# Fitting an antibody to a charged and greasy surface

How can one binder accommodate positive charges, greasy side chains and exposed backbone? Each calls for different chemistry, and all sat close together at this largely helical site on a nuclear transport factor 2 family protein from Nocardioides. The binder was an antibody Fv, numbered here sequentially along each chain.

Target sequence: MSTRSLVERYLDAVNTHDWATLVAVFHPDVTIQHGMTLSTSGRDKAIRLLTAVVAQFAEHEDRPTRFIVEGDSAAVEITFVGTLPDGTEITFPAADVIDTDGERITRVVSWYDTAAVVPQIRKES

Starting design: VH: QVQLVQSGAEVKKPGSSVKVSCKASGYTFSSHDIHWVRQAPGQGLEWMGEIIPKAGIADYNQRFKGRVTITADESTSTAYMELSSLRSEDTAVYYCARLSIGGRLYLDIWGQGTLVTVSS VL: DIVMTQTPLSLSVTPGQPASISCRSSQSLVFLFGINQLHWYLQKPGQSPQLLIYEASKRASGVPDRFSGSGSGTDFTLKISRVEAEDVGVYYCMQNNWDPITFGQGTKLEIK

Here is the predicted structure of the unmutated complex.
């Protein structure tokens, strides 16, 4: 499977809560990192982290806007769109750096600016 | 009505195993994780592990890893917790509990509890 | 493991008087997007635990407004503005921010 196809399957699975597909596309030793604050090692913990992150939203979507593919790795520019349970809508740009071994995803790093996100959640101004 | 109904009390000998069932009703079973929590007599609550039924993924408190197996059967809407190599300190009430959905990470519905007594 | 420390461990309260229970965690419970993963449960005598407060300050469905939660980060408080006879039981705080899930030791509330 091509690097781009693996990444597209990963994003679609997260967007649709298809955790069984994530078991299939993740290497057993996959690592997930969100910025400087959250990381996991191992496929089961990675899926648990992703489920906890998306569970904060009533609706959510990572919308890929640009792919840069180099061999078994990709960088993906993303627009995140989400709705909190109280109806608050948030959006912010992100970048995912994704490594594969040619068959399964071995590493996902997500970068985004918390200064762009936190004020949207705490709108009082 | 959403509920979790657990199997009945059990008396076990040291070194044996116990398998407690937790039958869900009133919601789509695969849409919520099931957690297991125990409480020794007169003591507090201790988290044992969980299962994500849709993915078939279980995760365990490291304290119990190697002795606890958590499974789910979607066709019967039932989760199971099996604890092996029982010791007297495993005497406790064992609860199953459902993890909430929609941006919440807390246990919203609990089963009635299953007393497991380990004595020789 | 994250240690959850409740104080006091026991309360004896005259009906109609307020009660306050503290819960302190050994690490911050702020998750992504500023949400505190600290929850309060009541276990009435002979019953399973029931959810009272989620995400530090939000009341669960059917919970009377005399129960309130506050705090952020590592220090959290559950308050009962006017204790009633039905409030008897053991109160637990729980964190689900760090693996494994851990509970406080419990605070037993009794009526004088």
């Amino acid at each position: 499977m091509s690097t781009r196809s693996l990444v597209e399957r990963y994003l679609d699975a997260v967007n649709t809560h298809d955790w069984a597909t994530l078991v299939a596309v993740f290497h057993p030793d996959v690592t997930i990192q969100h910025g400087m604050t959250l990381s996991t090692s191992g496929r089961d913990k990675a899926i648990r982290l992703l489920t906890a992150v998306v569970a904060q939203f009533a609706e959510h979507e990572d919308r890929p806007t640009r792919f840069i593919v180099e061999g078994d790795s990709a960088a993906v520019e993303i627009t995140f769109v989400g709705t909190l349970p109280d109806g608050t809508e948030i959006t912010f740009p992100a970048a995912d750096v994704i490594d594969t071994d040619g068959e399964r995803i071995t590493r996902v790093v997500s970068w985004y600016d918390t200064a762009a996100v936190v004020p949207q959640i705490r709108k009082e101004s | 009505q959403v509920q979790l109904v657990q199997s009945g009390a059990e008396v076990k000998k040291p070194g044996s195993s116990v398998k407690v069932s937790c039958k869900a009703s009133g919601y789509t079973f695969s849409s919520h994780d099931i957690h297991w929590v125990r409480q020794a007599p007169g003591q507090g609550l201790e988290w044992m592990g969980e299962i994500i039924p849709k993915a078939g993924i279980a995760d365990y408190n490291q304290r119990f890893k190697g002795r606890v197996t958590i499974t789910a059967d979607e066709s019967t809407s039932t989760a199971y917790m099996e604890l092996s190599s029982l010791r007297s300190e495993d005497t406790a009430v064992y609860y199953c509990a459902r993890l909430s959905i929609g941006g919440r990470l807390y246990l919203d519905i609990w089963g009635q509890g299953t007393l497991v007594t380990v004595s020789s | 493991d994250i240690v959850m420390t409740q104080t006091p461990l026991s309360l004896s309260v005259t009906p109609g008087q307020p009660a306050s229970i503290s819960c302190r965690s050994s690490q911050s419970l702020v998750f992504l997007f500023g949400i505190n993963q600290l929850h309060w449960y009541l276990q009435k005598p002979g019953q399973s635990p029931q959810l009272l407060i989620y995400e530090a300050s939000k009341r669960a469905s059917g919970v009377p407004d005399r129960f309130s939660g506050s705090g952020s980060g590592t220090d959290f408080t559950l308050k009962i503005s006017r204790v009633e006879a039905e409030d008897v039981g053991v109160y637990y705080c729980m964190q689900n921010n760090w693996d494994p899930i851990t509970f406080g030791q419990g605070t037993k509330l009794e009526i004088k």

All structures and binding outcomes here were computed, and none was measured.

At the start, heavy-chain CDR-H2 and light-chain CDR-L3 offered acidic side chains to target R48 and K45. CDR-H3 ran alongside target A55, while CDR-L1 reached a hydrophobic patch around target F57. In each round, a script edited the parent sequence, meaning the best design so far.

## Round 1: Heavy-chain K54->A and light-chain P100->S

The binder with these edits was predicted to outbind the parent sequence by a wide margin. Heavy-chain K54 had grazed target H17 and A20, and alanine grazed W19 and A20. Light-chain S100 brushed target R48, where proline had made no lasting contact.

Nearby, heavy-chain I52 and I57 gained packing against target R48, and heavy-chain D59 gained a salt bridge to target K45. The benefit may therefore have been indirect. Both edits were carried forward.

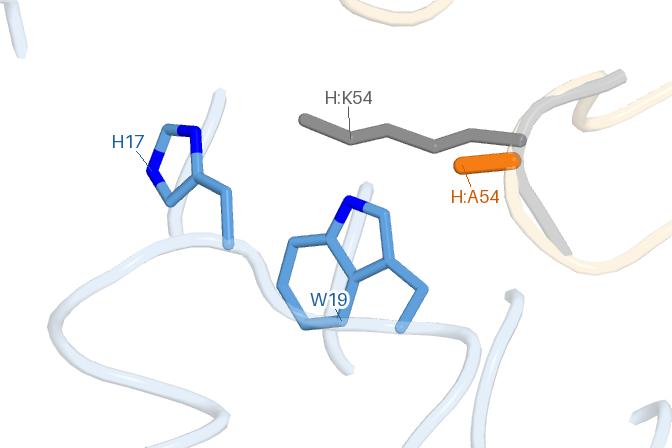
Heavy-chain K54->A near target H17 and W19, with the old side chain gray, the new one orange and target residues blue. The close-ups each come from a single predicted structure, whose polar contacts are dashed; the text counts only contacts that most of the models share.

## Round 2: Heavy-chain G102->E and light-chain L32->M

According to the prediction, this variant bound about as well as the parent sequence. Heavy-chain E102 lost glycine's backbone hydrogen bond to target A55 and only skimmed the surface. Light-chain M32 kept leucine's contacts with target H34, L38 and V53 and added Y112, as a flexible hydrophobic replacement might. Neither edit was kept.

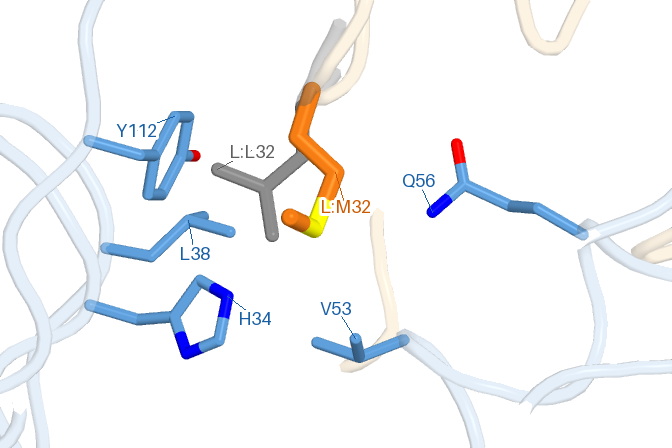
Light-chain L32->M among target H34, L38, V53 and Y112.

## Round 3: Light-chain F31->K and D99->A

With these edits, predicted affinity fell sharply, and both were dropped. Light-chain F31 had rested against target L38, A52, V53 and Q56, while light-chain D99 had formed salt bridges with target K45 and R48. The variant could not be placed reliably, so its contacts were unknown. Putting charge on a greasy surface and removing it from a basic one were both plausible costs.

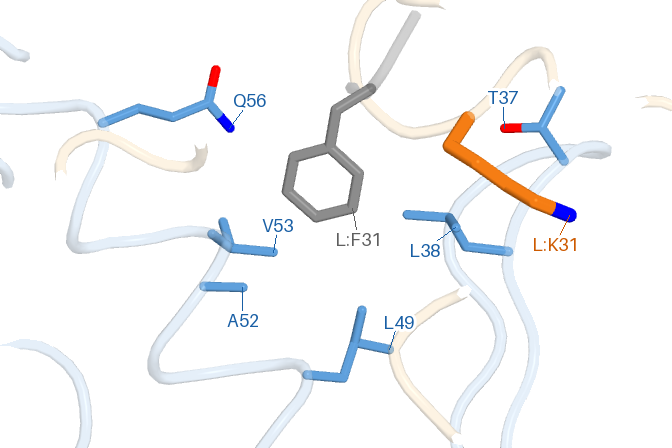
Light-chain F31->K with target L38, A52, V53 and Q56.

## Round 4: Heavy-chain A55->I and light-chain F33->D

Against the target, this pair made for a far worse predicted binder and was discarded. Heavy-chain A55 had touched target W19, and light-chain F33 had nestled among target F57, F92, Y112, V117 and I121. No trustworthy arrangement emerged for the variant. Aspartate probably suited that oily pocket poorly, though the bulkier isoleucine could also have contributed.

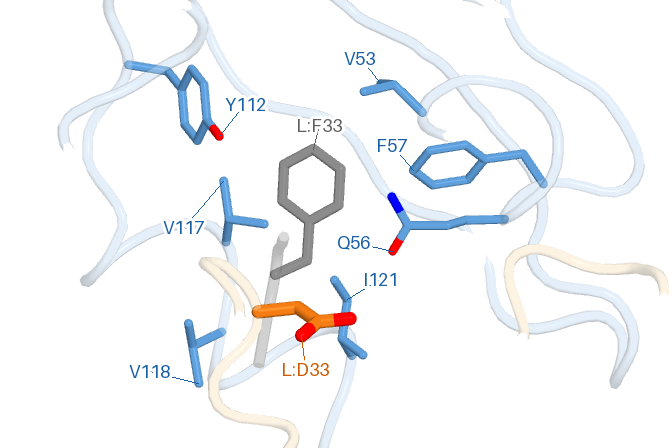
Light-chain F33->D with target F57, Y112, V117 and I121.

## Round 5: Light-chain W98->Q and D99->W

As long as it carried these edits, the binder was expected to trail far behind the parent sequence. Light-chain W98 had covered target T40, K45, R48 and L49, whereas glutamine found no stable partner. The new light-chain W99 took over much of that packing but could not supply aspartate's salt bridges. Relocating the ring apparently did not make up for the losses, and the parent sequence stood.

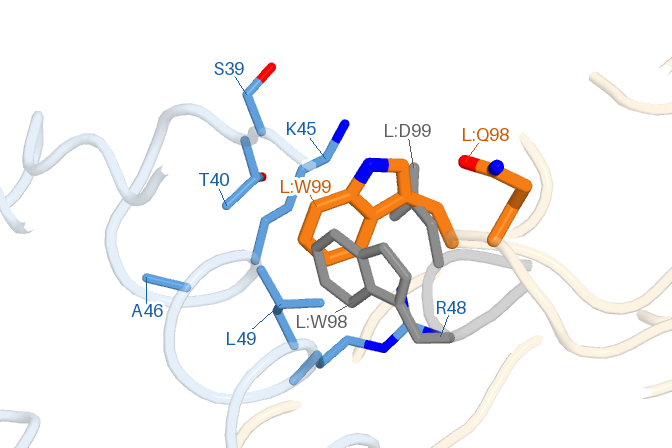
Light-chain W98->Q and D99->W near target T40, K45, R48 and L49, with the old binder overlaid on the new pose.

## Round 6: Heavy-chain I52->F and R104->P

This mutant was predicted to bind far less avidly than the parent sequence and was set aside. Heavy-chain position 52 switched its packing from target R48 to T51. Heavy-chain R104 had touched target P85 and hydrogen-bonded backbone to backbone with target A55, but proline did neither. Lacking an amide hydrogen and restricting the backbone, it may have disturbed the loop. Light-chain D99 also lost its hold on target R48.

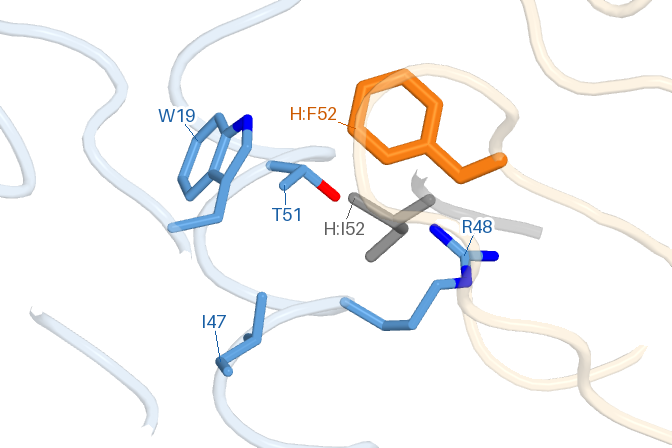
Heavy-chain I52->F beside target W19, I47, R48 and T51.

## Round 7: Heavy-chain E50->Y and I57->L

The binder with these edits underperformed the parent sequence in the prediction. Heavy-chain Y50 replaced a salt bridge to target R48 with a hydrogen bond and packing. Heavy-chain L57 still met target D44 and I47 but exchanged R48 for V23. Heavy-chain I52 and D59 also stopped packing against that arginine, suggesting a looser enclosure around it. Neither edit survived.

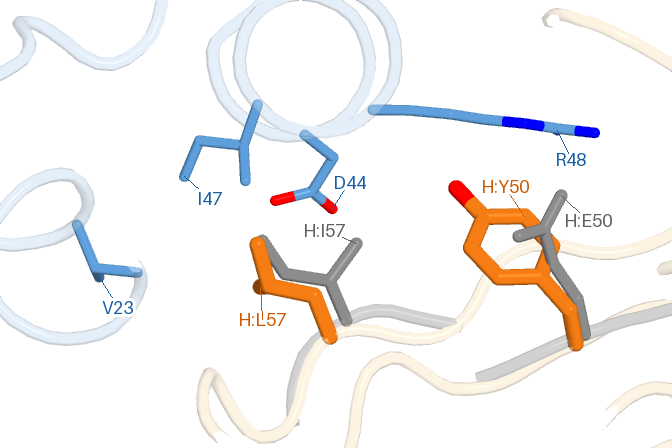
Heavy-chain E50->Y and I57->L with target V23, D44, I47 and R48.

## Round 8: Heavy-chain G102->Y and R104->I

According to the prediction, this variant bound worse than the parent sequence, which was retained. Heavy-chain Y102 leaned on target P85, while heavy-chain I104 only brushed target A55 and Q56. Each position lost its backbone hydrogen bond to target A55. The ring and the branched side chain may have favored a loop shape less suited to backbone pairing.

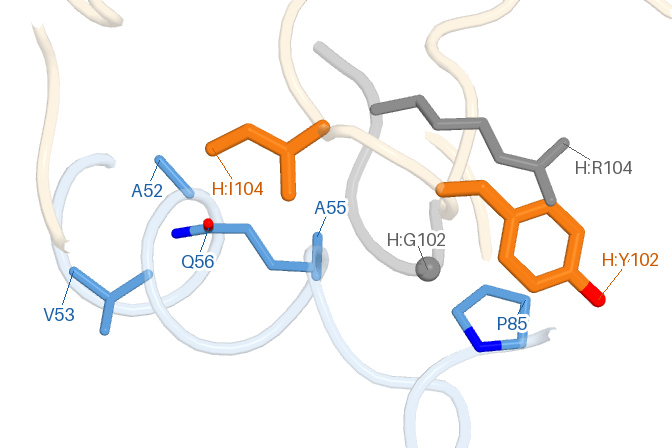
Heavy-chain G102->Y and R104->I near target A55, Q56 and P85, with the old binder overlaid on the new pose.

## Round 9: Heavy-chain G103->H and light-chain F33->R

With this pair, computed affinity dropped steeply. Heavy-chain H103 preserved the backbone bond to target A55 and added packing against Q56 and P85. Light-chain R33, however, gave up phenylalanine's hydrophobic pocket and lay against target L84. The cost of burying a charge offered a likely explanation, although the edits were not tested separately. Both were dropped.

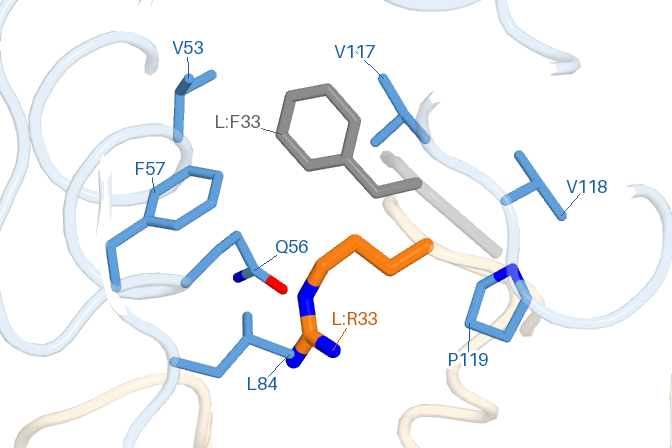
Light-chain F33->R with target V53, F57, L84 and V117.

## Round 10: Heavy-chain I52->T and light-chain D99->S

These edits made for a much weaker predicted binder and were not kept. Heavy-chain T52 merely grazed target R48, where isoleucine had packed. Light-chain S99, short and neutral, lost the salt bridges to target K45 and R48. Some contacts with target A52 and A55 disappeared too, so loosening at the basic patch may have spread across the interface.

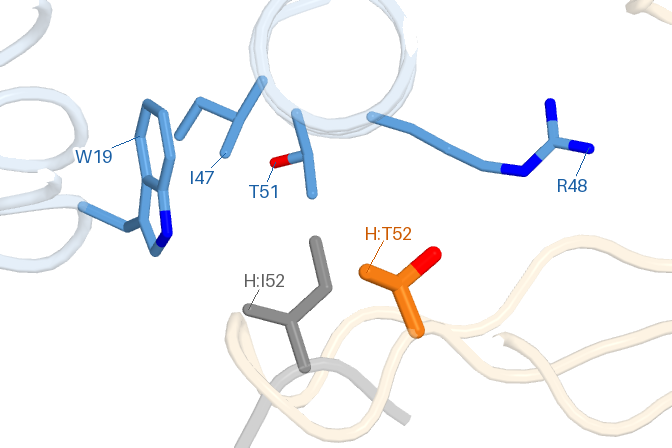
Heavy-chain I52->T beside target W19, I47, R48 and T51.

## Round 11: Heavy-chain R104->G and light-chain L32->A

With both edits included, the binder was expected to outbind the parent sequence by a large margin. Heavy-chain G104 gave up packing against target P85 but kept the backbone bond to A55. Light-chain A32 let go of target H34 and L38, stayed against V53 and gained a backbone hydrogen bond to Q56.

Smaller side chains may have let the loops settle more comfortably, though neither edit could be credited alone. Both entered the parent sequence.

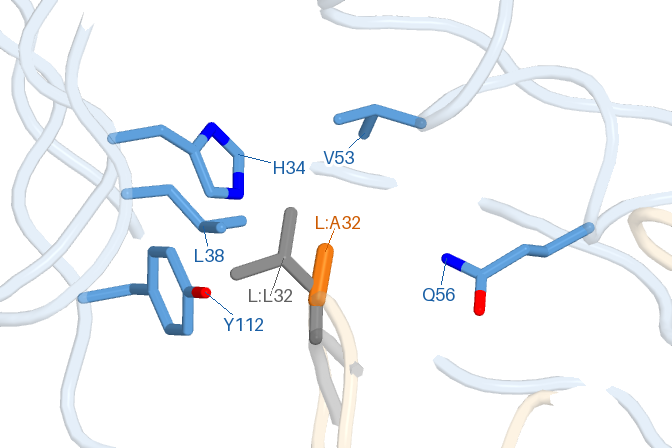
Light-chain L32->A among target H34, L38, V53 and Q56.

## Round 12: Heavy-chain G102->R and light-chain W98->F

This mutant was predicted to bind much as the parent sequence did. Heavy-chain G102 had paired with the backbone of target A55 and A58, whereas arginine bonded to and packed against A58. Light-chain F98 retained tryptophan's contacts with target T40, R48 and L49, though not K45, suggesting that a smaller aromatic ring could serve. The parent sequence was unchanged.

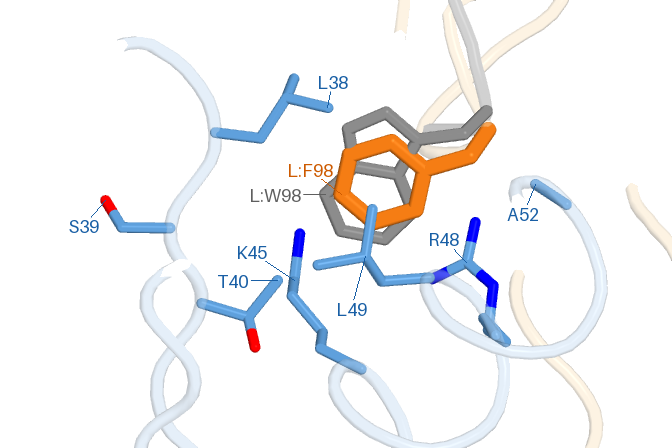
Light-chain W98->F with target T40, K45, R48 and L49.

## Round 13: Heavy-chain G103->I and light-chain F33->Y

The binder with these edits fell far short of the parent sequence in predicted binding and was discarded. Its pose shifted, heavy-chain I103 reached target F57, L84 and I121, and heavy-chain positions 102 to 104 lost their backbone pairing. Light-chain Y33 stayed in the pocket, losing target I121 but adding a backbone hydrogen bond to Y112. The new greasy contacts apparently could not compensate for the rearrangement.

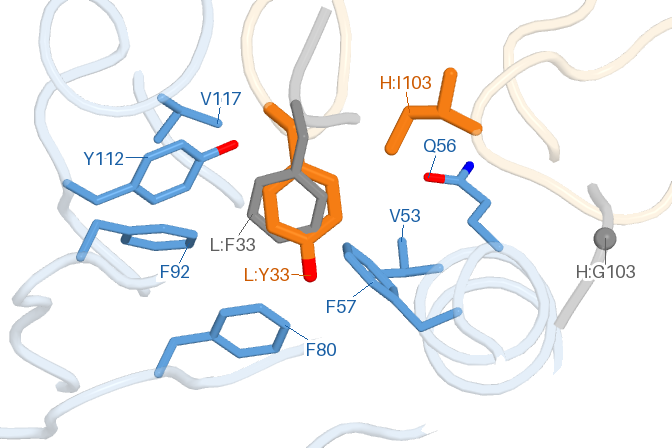
Light-chain F33->Y and heavy-chain G103->I with target V53, F57, F92, Y112 and V117.

## Round 14: Heavy-chain D59->N and light-chain Y54->N

According to the prediction, this variant bound about the same as the parent sequence. Heavy-chain N59 lost the salt bridges to target K45 and R48 but still packed against R48. Light-chain N54, in the framework, lost tyrosine's glancing contact with target P85. Light-chain D99 also lost its bridge to target K45, and the contacts did not explain why these losses cost so little. Neither edit was adopted.

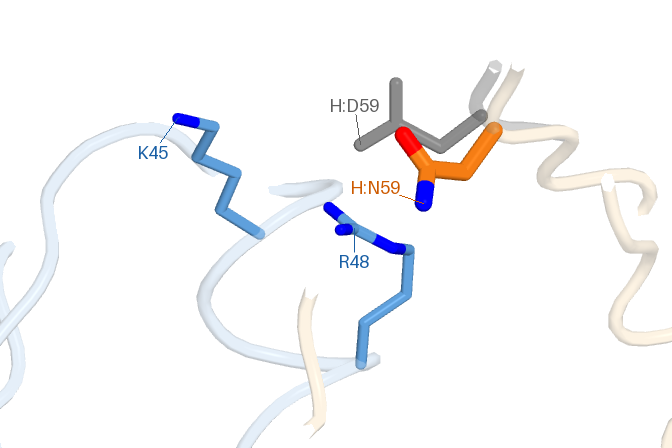
Heavy-chain D59->N beside target K45 and R48.

## What the predictions favored

The best design came from round 11 and combined heavy-chain K54->A and R104->G with light-chain L32->A and P100->S. Its interface was confidently modelled, and it was predicted to bind far better than the starting design.

Final design: VH: QVQLVQSGAEVKKPGSSVKVSCKASGYTFSSHDIHWVRQAPGQGLEWMGEIIPAAGIADYNQRFKGRVTITADESTSTAYMELSSLRSEDTAVYYCARLSIGGGLYLDIWGQGTLVTVSS VL: DIVMTQTPLSLSVTPGQPASISCRSSQSLVFAFGINQLHWYLQKPGQSPQLLIYEASKRASGVPDRFSGSGSGTDFTLKISRVEAEDVGVYYCMQNNWDSITFGQGTKLEIK

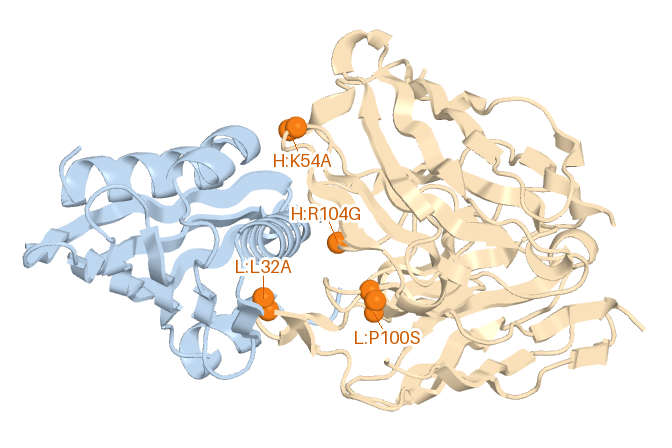
The final complex, with the target pale blue, the binder pale orange and side chains that differ from the start as orange spheres.

On the target's hydrophobic surface, the predictions favored phenylalanines: light-chain F31 over target L38 and V53, and light-chain F33 among target F57, F92 and V117. Every pair that replaced either fared far worse, even one using tyrosine.

Around target R48, they favored acids at heavy-chain 50 and light-chain 99, isoleucines at heavy-chain 52 and 57, and an aromatic ring at light-chain 98. The charge at heavy-chain 59 appeared dispensable.

Near target A55 and Q56, they favored small residues and backbone hydrogen bonds, with glycines at heavy-chain 103 and 104 and alanine at light-chain 32. Heavy-chain 102 was more permissive, accepting glutamate or arginine.

Because edits came in pairs, these preferences remained inferences. Together, they argued against putting charge in the greasy patch, loosening the enclosure around target R48, or placing proline or isoleucine in the backbone-paired stretch of CDR-H3.